User: The target is the tail fiber assembly protein from Enterobacteriaceae.

Target sequence: MVNIKNFTPGNPKTPEQLELANKHRVLFLFSEDGQEWYEAQKQFAADTIKFSYDSDGVIRSISRDVSALWPVNMSVAEVADTTANREWISAAAGGLMVRTL

Starting antibody Fv, numbered sequentially along each chain: VH: QVQLVQSGAEVKKPGSSVKVSCKASGGTFKNYGFSWVRQAPGQGLEWMGGIIPLLDLTNYAQKFQGRVTITADESTSTAYMELSSLRSEDTAVYYCARSRVFQEPDEPPDDTDRNIWGQGTTVTVSS VL: QSALTQPASVSASPGQSITISCTGTSSDIGGYGTVSWYQQHPGKAPKLLIFDVSKRPSGVSHRFSGSKSGNTASLTISGLQAEDEADYYCASTLGLSRTVFGTGTKVTVL

Folding the sequences together gives this model.
Amino acid sequence: MVNIKNFTPGNPKTPEQLELANKHRVLFLFSEDGQEWYEAQKQFAADTIKFSYDSDGVIRSISRDVSALWPVNMSVAEVADTTANREWISAAAGGLMVRTL
Amino acid sequence: QVQLVQSGAEVKKPGSSVKVSCKASGGTFKNYGFSWVRQAPGQGLEWMGGIIPLLDLTNYAQKFQGRVTITADESTSTAYMELSSLRSEDTAVYYCARSRVFQEPDEPPDDTDRNIWGQGTTVTVSS
Amino acid sequence: QSALTQPASVSASPGQSITISCTGTSSDIGGYGTVSWYQQHPGKAPKLLIFDVSKRPSGVSHRFSGSKSGNTASLTISGLQAEDEADYYCASTLGLSRTVFGTGTKVTVL
């Protein structure tokens, strides 16, 4: 199970990242351990549920498509796509953020 | 049948620390969250904090921030709570409670152990 | 975080129904927080009665039901029995773990 902690905005750090930033005019996100968000997405399995959560453990977004998440000041994890996991994630996420389960 | 077995009663002096253990027997540790809840004599339940080991996520109630440390050891299926700088008002029964958070695809659903509590550990702080 | 507010005590005769209120704020009961209810007999650990506002775990009597409206959750015990004499606590869990308990309600069966 992938769990990547505490993405925050940062400046591009590699030539490839700088080229992408210039082309797309977007901020990059870097995890606590230095992983860049677009590269980090590759670690997630296709058939899992991905969710972002804040430091209080509040779930802020949920998707089977990891590229649908933009985890500013959040962590991202995945769990197996089971009925039980879908149920508790939906209950824990509340009603304010858009969900795609 | 899964049980949570806590360490035995403790008598402590003010200013010292206590570390209470909570061992899950007969069950899988990995997919659970653990909470620590205390109850002073004649008082209500008070949440101290909790941990979800798979997420490396630990939260503490503001009242205990800086004095409480909650940890987990998957290899021994044991959760721990350590409370430092003890005062007489920390005299209480300390409970651990376990809740299922994650289900693996090959695990059967099990509603009978959704939330289970340890027997409680009495900590007495006196001079 | 302030404890959720419950009445200190409620009493009724066997066979009657009682309702215990649990009042919080838009930050817990009224917001993202899920609601659970616990029963505690003297000298015993708490036992989960209701989770996710209104769901009963296996083995919990259908006499127990839960609901929520606005910032207030409610536990109803129908067909009150002697063994229902205990303390009852609501709790609100935000996200994955952060929990606040209510002040507790002593139920007396007359």

Expert: Every structure here is computed, and each change's effect is inferred from those predictions rather than measured.

User: With H: and L: marking the antibody's heavy and light chains, and target residues unprefixed, what does H:V101→F do?

Expert: It is predicted to be harmless, with no real gain, so the starting sequence remains the working design. In CDR-H3, valine packs against W88 on a target helix and hydrogen-bonds to it through the backbone. Phenylalanine does the same, and its larger ring finds no new partner.

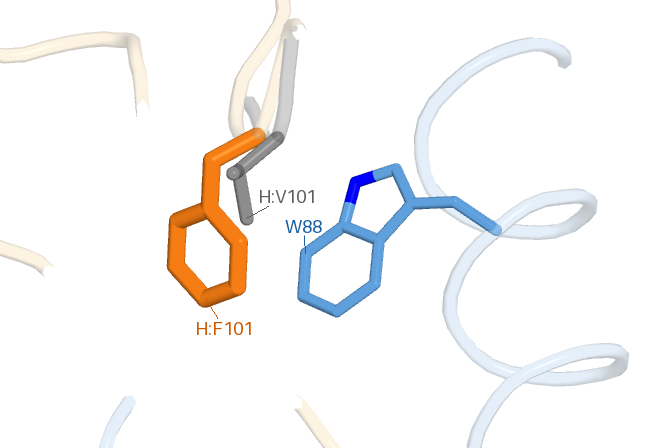
H:V101→F beside target W88, with the old side chain gray, the new one orange and target residues blue. Throughout, dashed lines are the polar contacts of just the one model drawn; the text goes by what most predictions agree on, which may be fewer bonds.

User: And H:V101→M?

Expert: This candidate scores above the start and becomes the working design. Methionine keeps the same backbone bond and packing with W88, so the contacts don't explain the gain. A flexible, unbranched chain may simply settle more easily beside the indole ring.

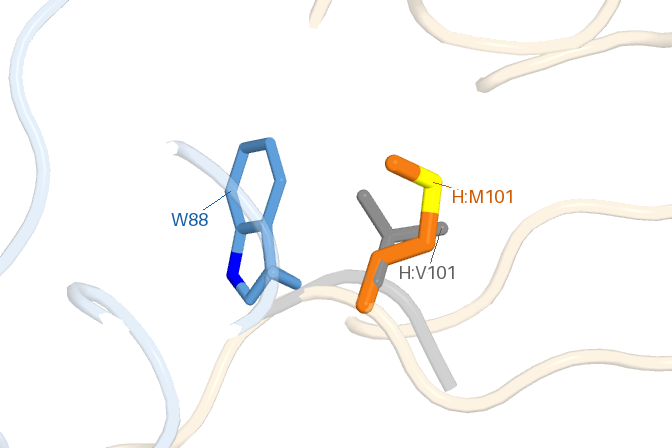
H:V101→M beside target W88.

User: What about H:D56→L/H:N59→D in CDR-H2?

Expert: The pair is predicted to be very harmful and is dropped. H:D56 makes a backbone hydrogen bond to K5, while H:N59 bonds to the backbone of S55 and rests against target D56. The candidate has no reliable placement on the target. Removing an acid near K5 and adding one beside D56 could both be unfavorable, but their effects can't be separated.

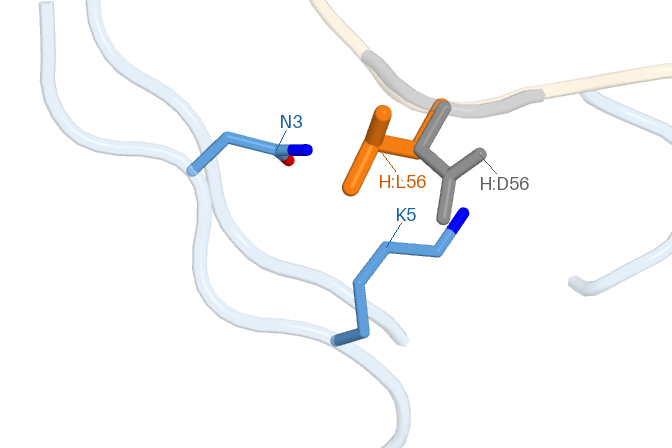
H:D56→L with target N3 and K5.

User: How does L:R98→T fare?

Expert: It scores below the working design, so arginine stays. This CDR-L3 residue lies against target D56 and forms a salt bridge with it. Threonine, short and uncharged, hardly reaches that loop, and the lost charge pairing probably accounts for the decline.

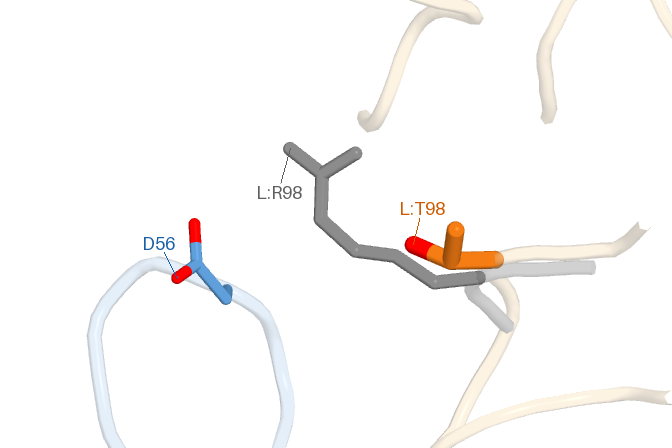
L:R98→T near target D56.

User: What happens with H:L54→A/H:L55→N?

Expert: The candidate scores far below the working design and is set aside. In CDR-H2, H:L54 touches M1, and H:L55 packs against N3 and Y53 while making backbone hydrogen bonds to N3 and K5. After the changes, the model cannot dock the antibody with confidence. Stripping two hydrophobic side chains from this patch is a plausible cause.

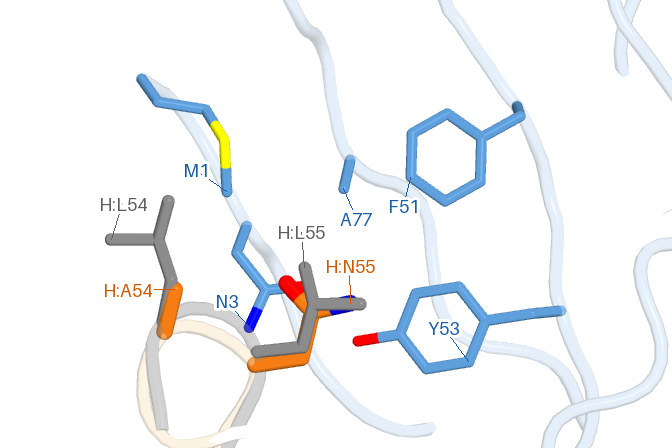
H:L54→A/H:L55→N laid onto the earlier design's pose, with target M1, N3, F51, Y53 and A77.

User: What does L:L96→I do?

Expert: It is predicted to be harmful, and leucine is kept. From CDR-L3, leucine contacts Y53, G57, I59 and W88, and its backbone bonds to that of G57. Isoleucine retains the bond but loses both aromatic partners, and L:Y32 loses contact with target L96. Branching closer to the backbone seems to suit this hydrophobic site less well.

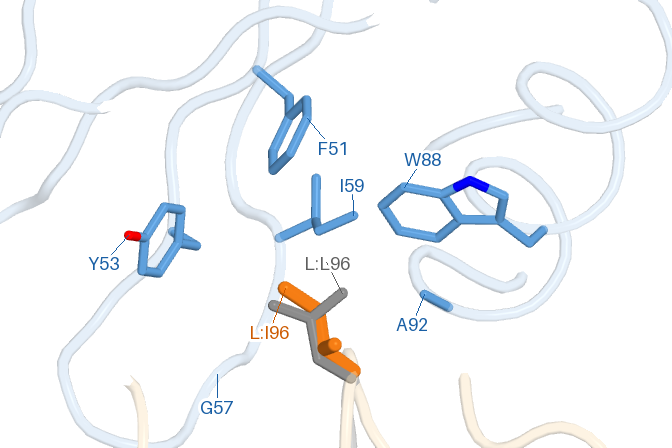
L:L96→I among target F51, Y53, G57, I59, W88 and A92.

User: And L:T34→F in CDR-L1?

Expert: That scores below the working design and is not kept. Threonine rests on A91, whereas phenylalanine also reaches W88 and A92 along the helix. The added contacts don't explain the decline, though a bulky ring might crowd this surface.

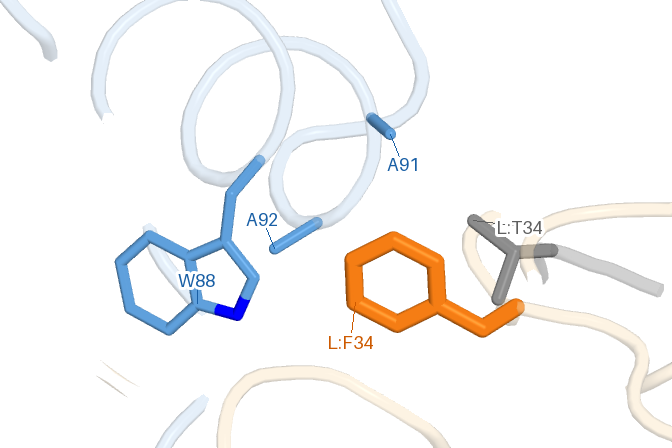
L:T34→F against target W88, A91 and A92.

User: How about H:M101→T/H:F102→Y/L:L96→I?

Expert: Together they are predicted to be very harmful, so the working design stands. H:T101 still touches W88 but lacks the backbone bond. H:F102 contacts M1, V79 and W88, while tyrosine keeps only V79, and L:I96 gives up Y53 and I59. The hydrogen bonds from H:N59 to S55 and H:Q103 to T82 also vanish. Isoleucine is unfavorable alone, but the remaining blame can't be assigned.

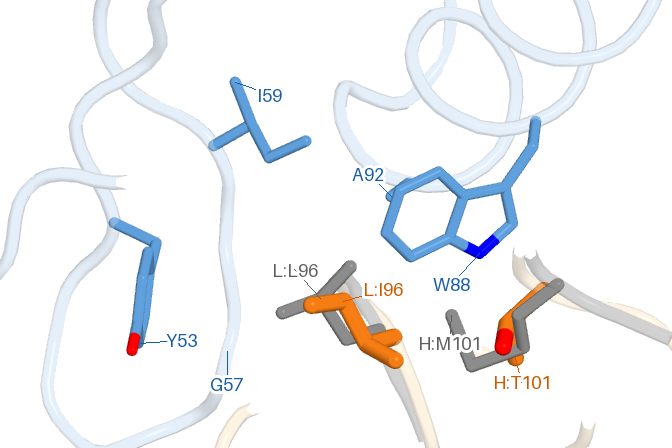
L:L96→I/H:M101→T with target Y53, G57, I59, W88 and A92.

User: What comes of H:F102→Y/L:Y32→K?

Expert: This pair scores above the working design and replaces it. H:Y102 keeps M1 and V79 and trades W88 for N85, a polar neighbor that may suit its hydroxyl. In CDR-L1, lysine replaces tyrosine's packing on target G95 and L96 with contact at G94, and sits near the like-charged R60. H:L55 also loses its packing on N3, and L:L96 on I59. These contacts don't readily explain the gain, and neither change can take the credit alone.

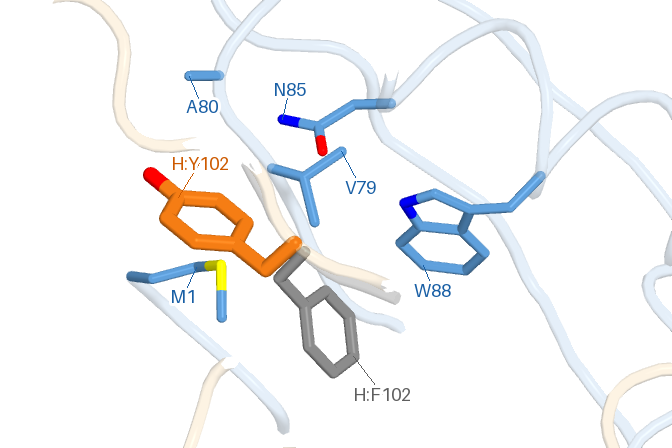
H:F102→Y among target M1, V79, A80, N85 and W88.

User: From there, what about H:Y102→F/H:P109→E?

Expert: The combination is predicted to be harmful and is dropped. Phenylalanine moves from N85 back to W88. Further along CDR-H3, proline has no steady target contact, and glutamate only grazes A84. Some packing returns at H:L55 and L:L96, but L:L96 leaves A92 and H:R114 loses its salt bridge to E87, which may outweigh the gains.

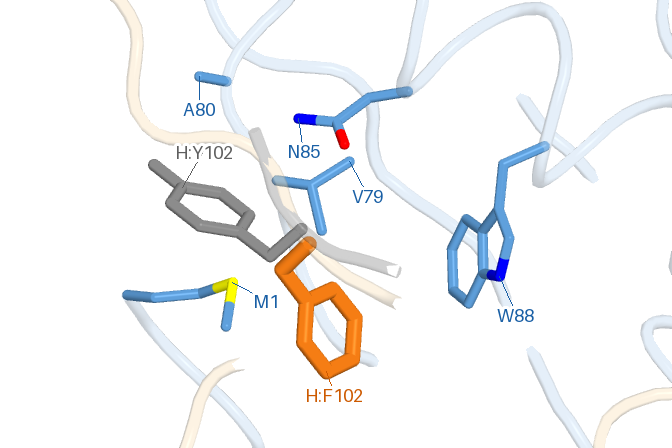
H:Y102→F with target M1, V79, A80, N85 and W88.

User: And H:Y102→F/H:P109→E/L:K32→Y?

Expert: It also scores below the working design, which stays. The heavy-chain changes make the same contacts as in the previous candidate, and L:Y32 packs against target G94 and L96. Removing the positive charge near R60 doesn't rescue the combination. The salt bridge from H:R114 to E87 is again missing, and H:L55 regains packing on N3 but loses F51.

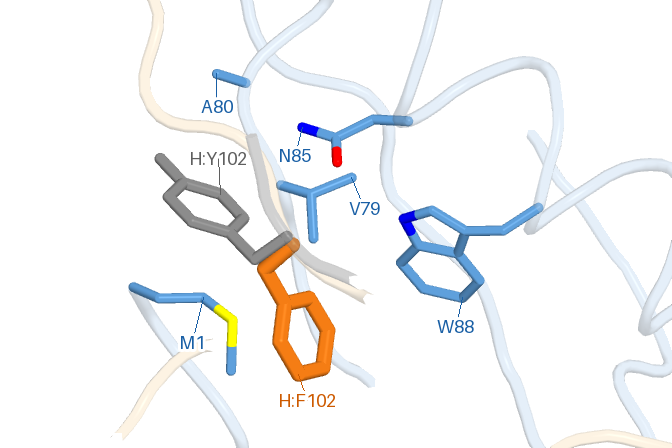
H:Y102→F surrounded by target M1, V79, A80, N85 and W88.

User: What about H:P109→E/L:I29→V/L:K32→Y?

Expert: This set is predicted to be very harmful and is not carried forward. H:E109 brushes T83 and A84, and L:Y32 covers target G94, G95 and L96. Neither isoleucine nor valine at L:29 holds a steady target contact. Nothing in these contacts explains so large a drop, though L:I29 might support the shape of CDR-L1.

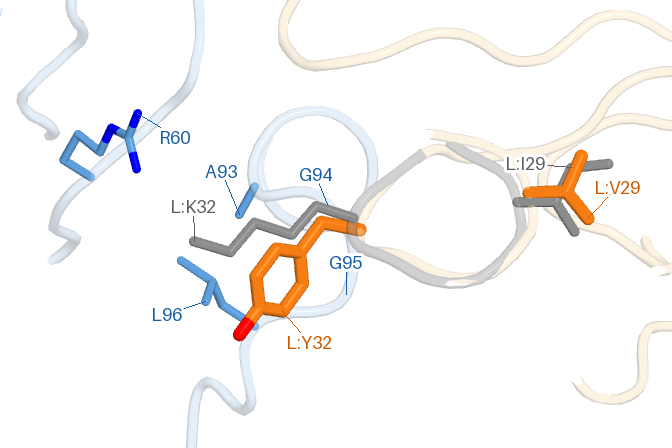
L:K32→Y/L:I29→V near target R60, A93, G94, G95 and L96.

User: How does H:M101→S/H:Y102→F/H:P109→E do?

Expert: It scores above the working design and takes its place. Serine gives up methionine's packing and backbone bond with W88, only skimming that residue and N85. However, H:I52, H:R100 and H:F102 now all pack against W88, while H:E109 settles on A84 and H:L57 on G57. The other two changes score poorly as a pair, so serine makes the difference in this background. Its small size may let neighbors close around the tryptophan.

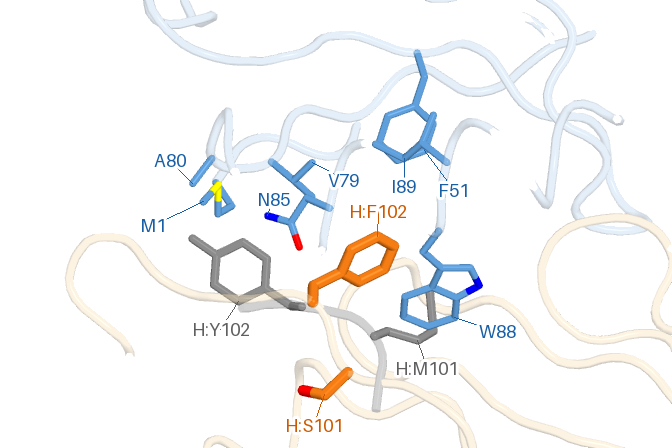
H:Y102→F/H:M101→S with target M1, F51, V79, A80, N85, W88 and I89.

User: What is the effect of H:L55→Y/H:F102→Q?

Expert: The candidate scores far below the working design and is discarded. H:L55 packs against N3, F51 and Y53 on the target's strands, with backbone bonds to N3, K5 and Y53, while H:F102 lies against V79 and W88. No dependable binding arrangement emerges after the changes. Tyrosine may be too bulky for the first site, or glutamine too polar for the second.

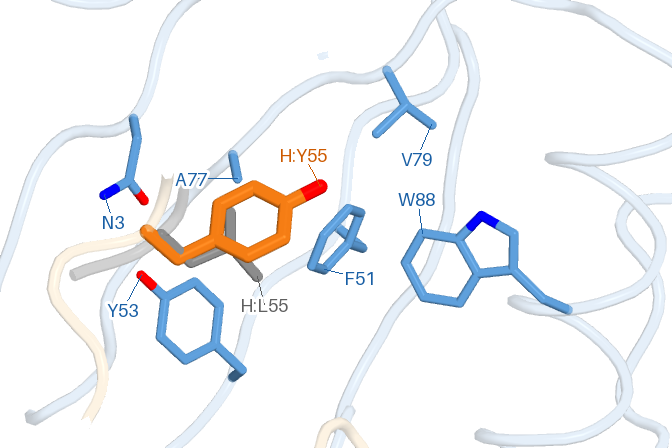
H:L55→Y among target N3, F51, Y53, A77, V79 and W88.

User: And H:G33→S in CDR-H1?

Expert: It is predicted to be harmful, so glycine stays. Glycine lies just within reach of W88, whereas serine has no lasting target contact, and L:T34 loses its packing on A91. Even a small side chain here may disturb the loop or shift the fit against the helix.

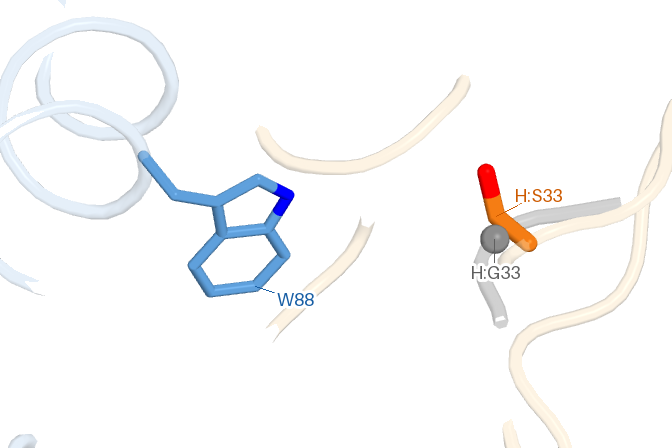
H:G33→S near target W88.

User: What does H:E104→L do in CDR-H3?

Expert: This one scores far below the working design and is left behind. Glutamate only grazes M1, while leucine packs against it. H:F102 also gains M1 and H:L57 gains Y53, but H:I52 and H:R100 come away from W88, and H:L55 from F51. The new packing seems to come at the expense of more valuable aromatic contacts.

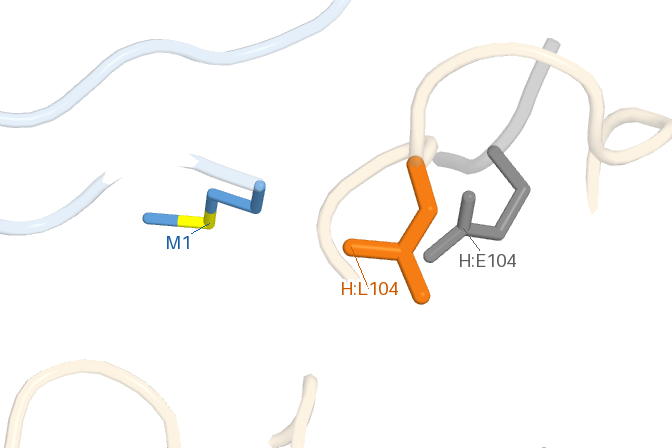
H:E104→L beside target M1.

User: How about H:L57→P/L:K32→L?

Expert: The pair is predicted to be very harmful and is not adopted. H:L57 rests on G57, and L:K32 on G94 near R60, but the candidate's position on the target is too uncertain to read new contacts. Proline could distort CDR-H2 and its backbone bonds, although leucine's share is unknown.

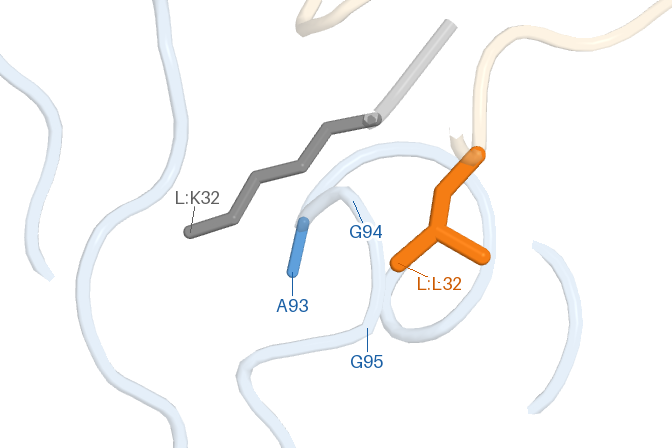
L:K32→L near target A93, G94 and G95.

User: And H:F102→Y/H:Q103→G/L:L96→I?

Expert: It scores far below the working design, which is retained. H:F102 packs against V79 and W88, H:Q103 hydrogen-bonds to T82 and through the backbone to N85, and L:L96 contacts I59, W88 and A92. The altered antibody yields no trustworthy complex. Glycine removes the side chain that meets T82 and may loosen CDR-H3, and isoleucine is already unfavorable alone. Tyrosine appears in an earlier working design, so it need not be at fault.

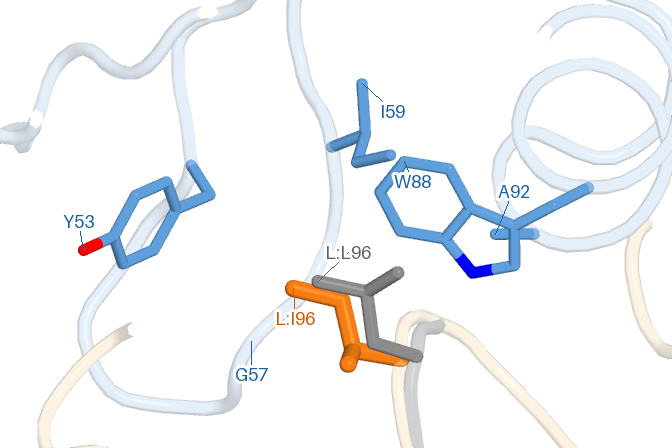
L:L96→I with target Y53, G57, I59, W88 and A92.

User: Which design comes out best overall?

Expert: The one carrying H:V101→S/H:P109→E/L:Y32→K, which scores far above the start and has a confidently predicted interface.

Its sequence is: VH: QVQLVQSGAEVKKPGSSVKVSCKASGGTFKNYGFSWVRQAPGQGLEWMGGIIPLLDLTNYAQKFQGRVTITADESTSTAYMELSSLRSEDTAVYYCARSRSFQEPDEPEDDTDRNIWGQGTTVTVSS VL: QSALTQPASVSASPGQSITISCTGTSSDIGGKGTVSWYQQHPGKAPKLLIFDVSKRPSGVSHRFSGSKSGNTASLTISGLQAEDEADYYCASTLGLSRTVFGTGTKVTVL

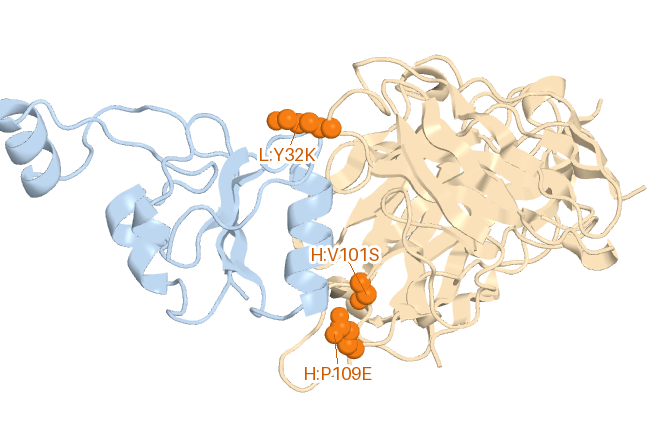
The whole final complex, with the target pale blue, the binder pale orange and side chains that differ from the start as orange spheres.

User: What does this target want from a binder?

Expert: The predictions favor surrounding W88 with H:I52, H:R100, H:F102 and L:L96. They favor an aromatic ring at H:102, leucine over isoleucine at L:96, glycine at H:33 and threonine over phenylalanine at L:34. The preference at H:101 seems to depend on context: methionine helps at first, but serine does better alongside H:F102, H:E109 and L:K32.

A second hydrophobic anchor is H:L55 against F51 and Y53, supported by CDR-H2 backbone bonds to the target's N-terminal residues. Around these anchors, the best model pairs L:R98 with target D56, and H:R114 and L:K55 with E87, while H:N59 and H:Q103 hydrogen-bond to S55 and T82. Of these polar partners, only L:R98 is changed alone, and its loss is unfavorable.

The predictions argue against disturbing CDR-H2, although that evidence comes entirely from combined changes. They also disfavor adding hydrophobic side chains just to gain contacts, as with L:F34 against the helix or H:L104 against M1.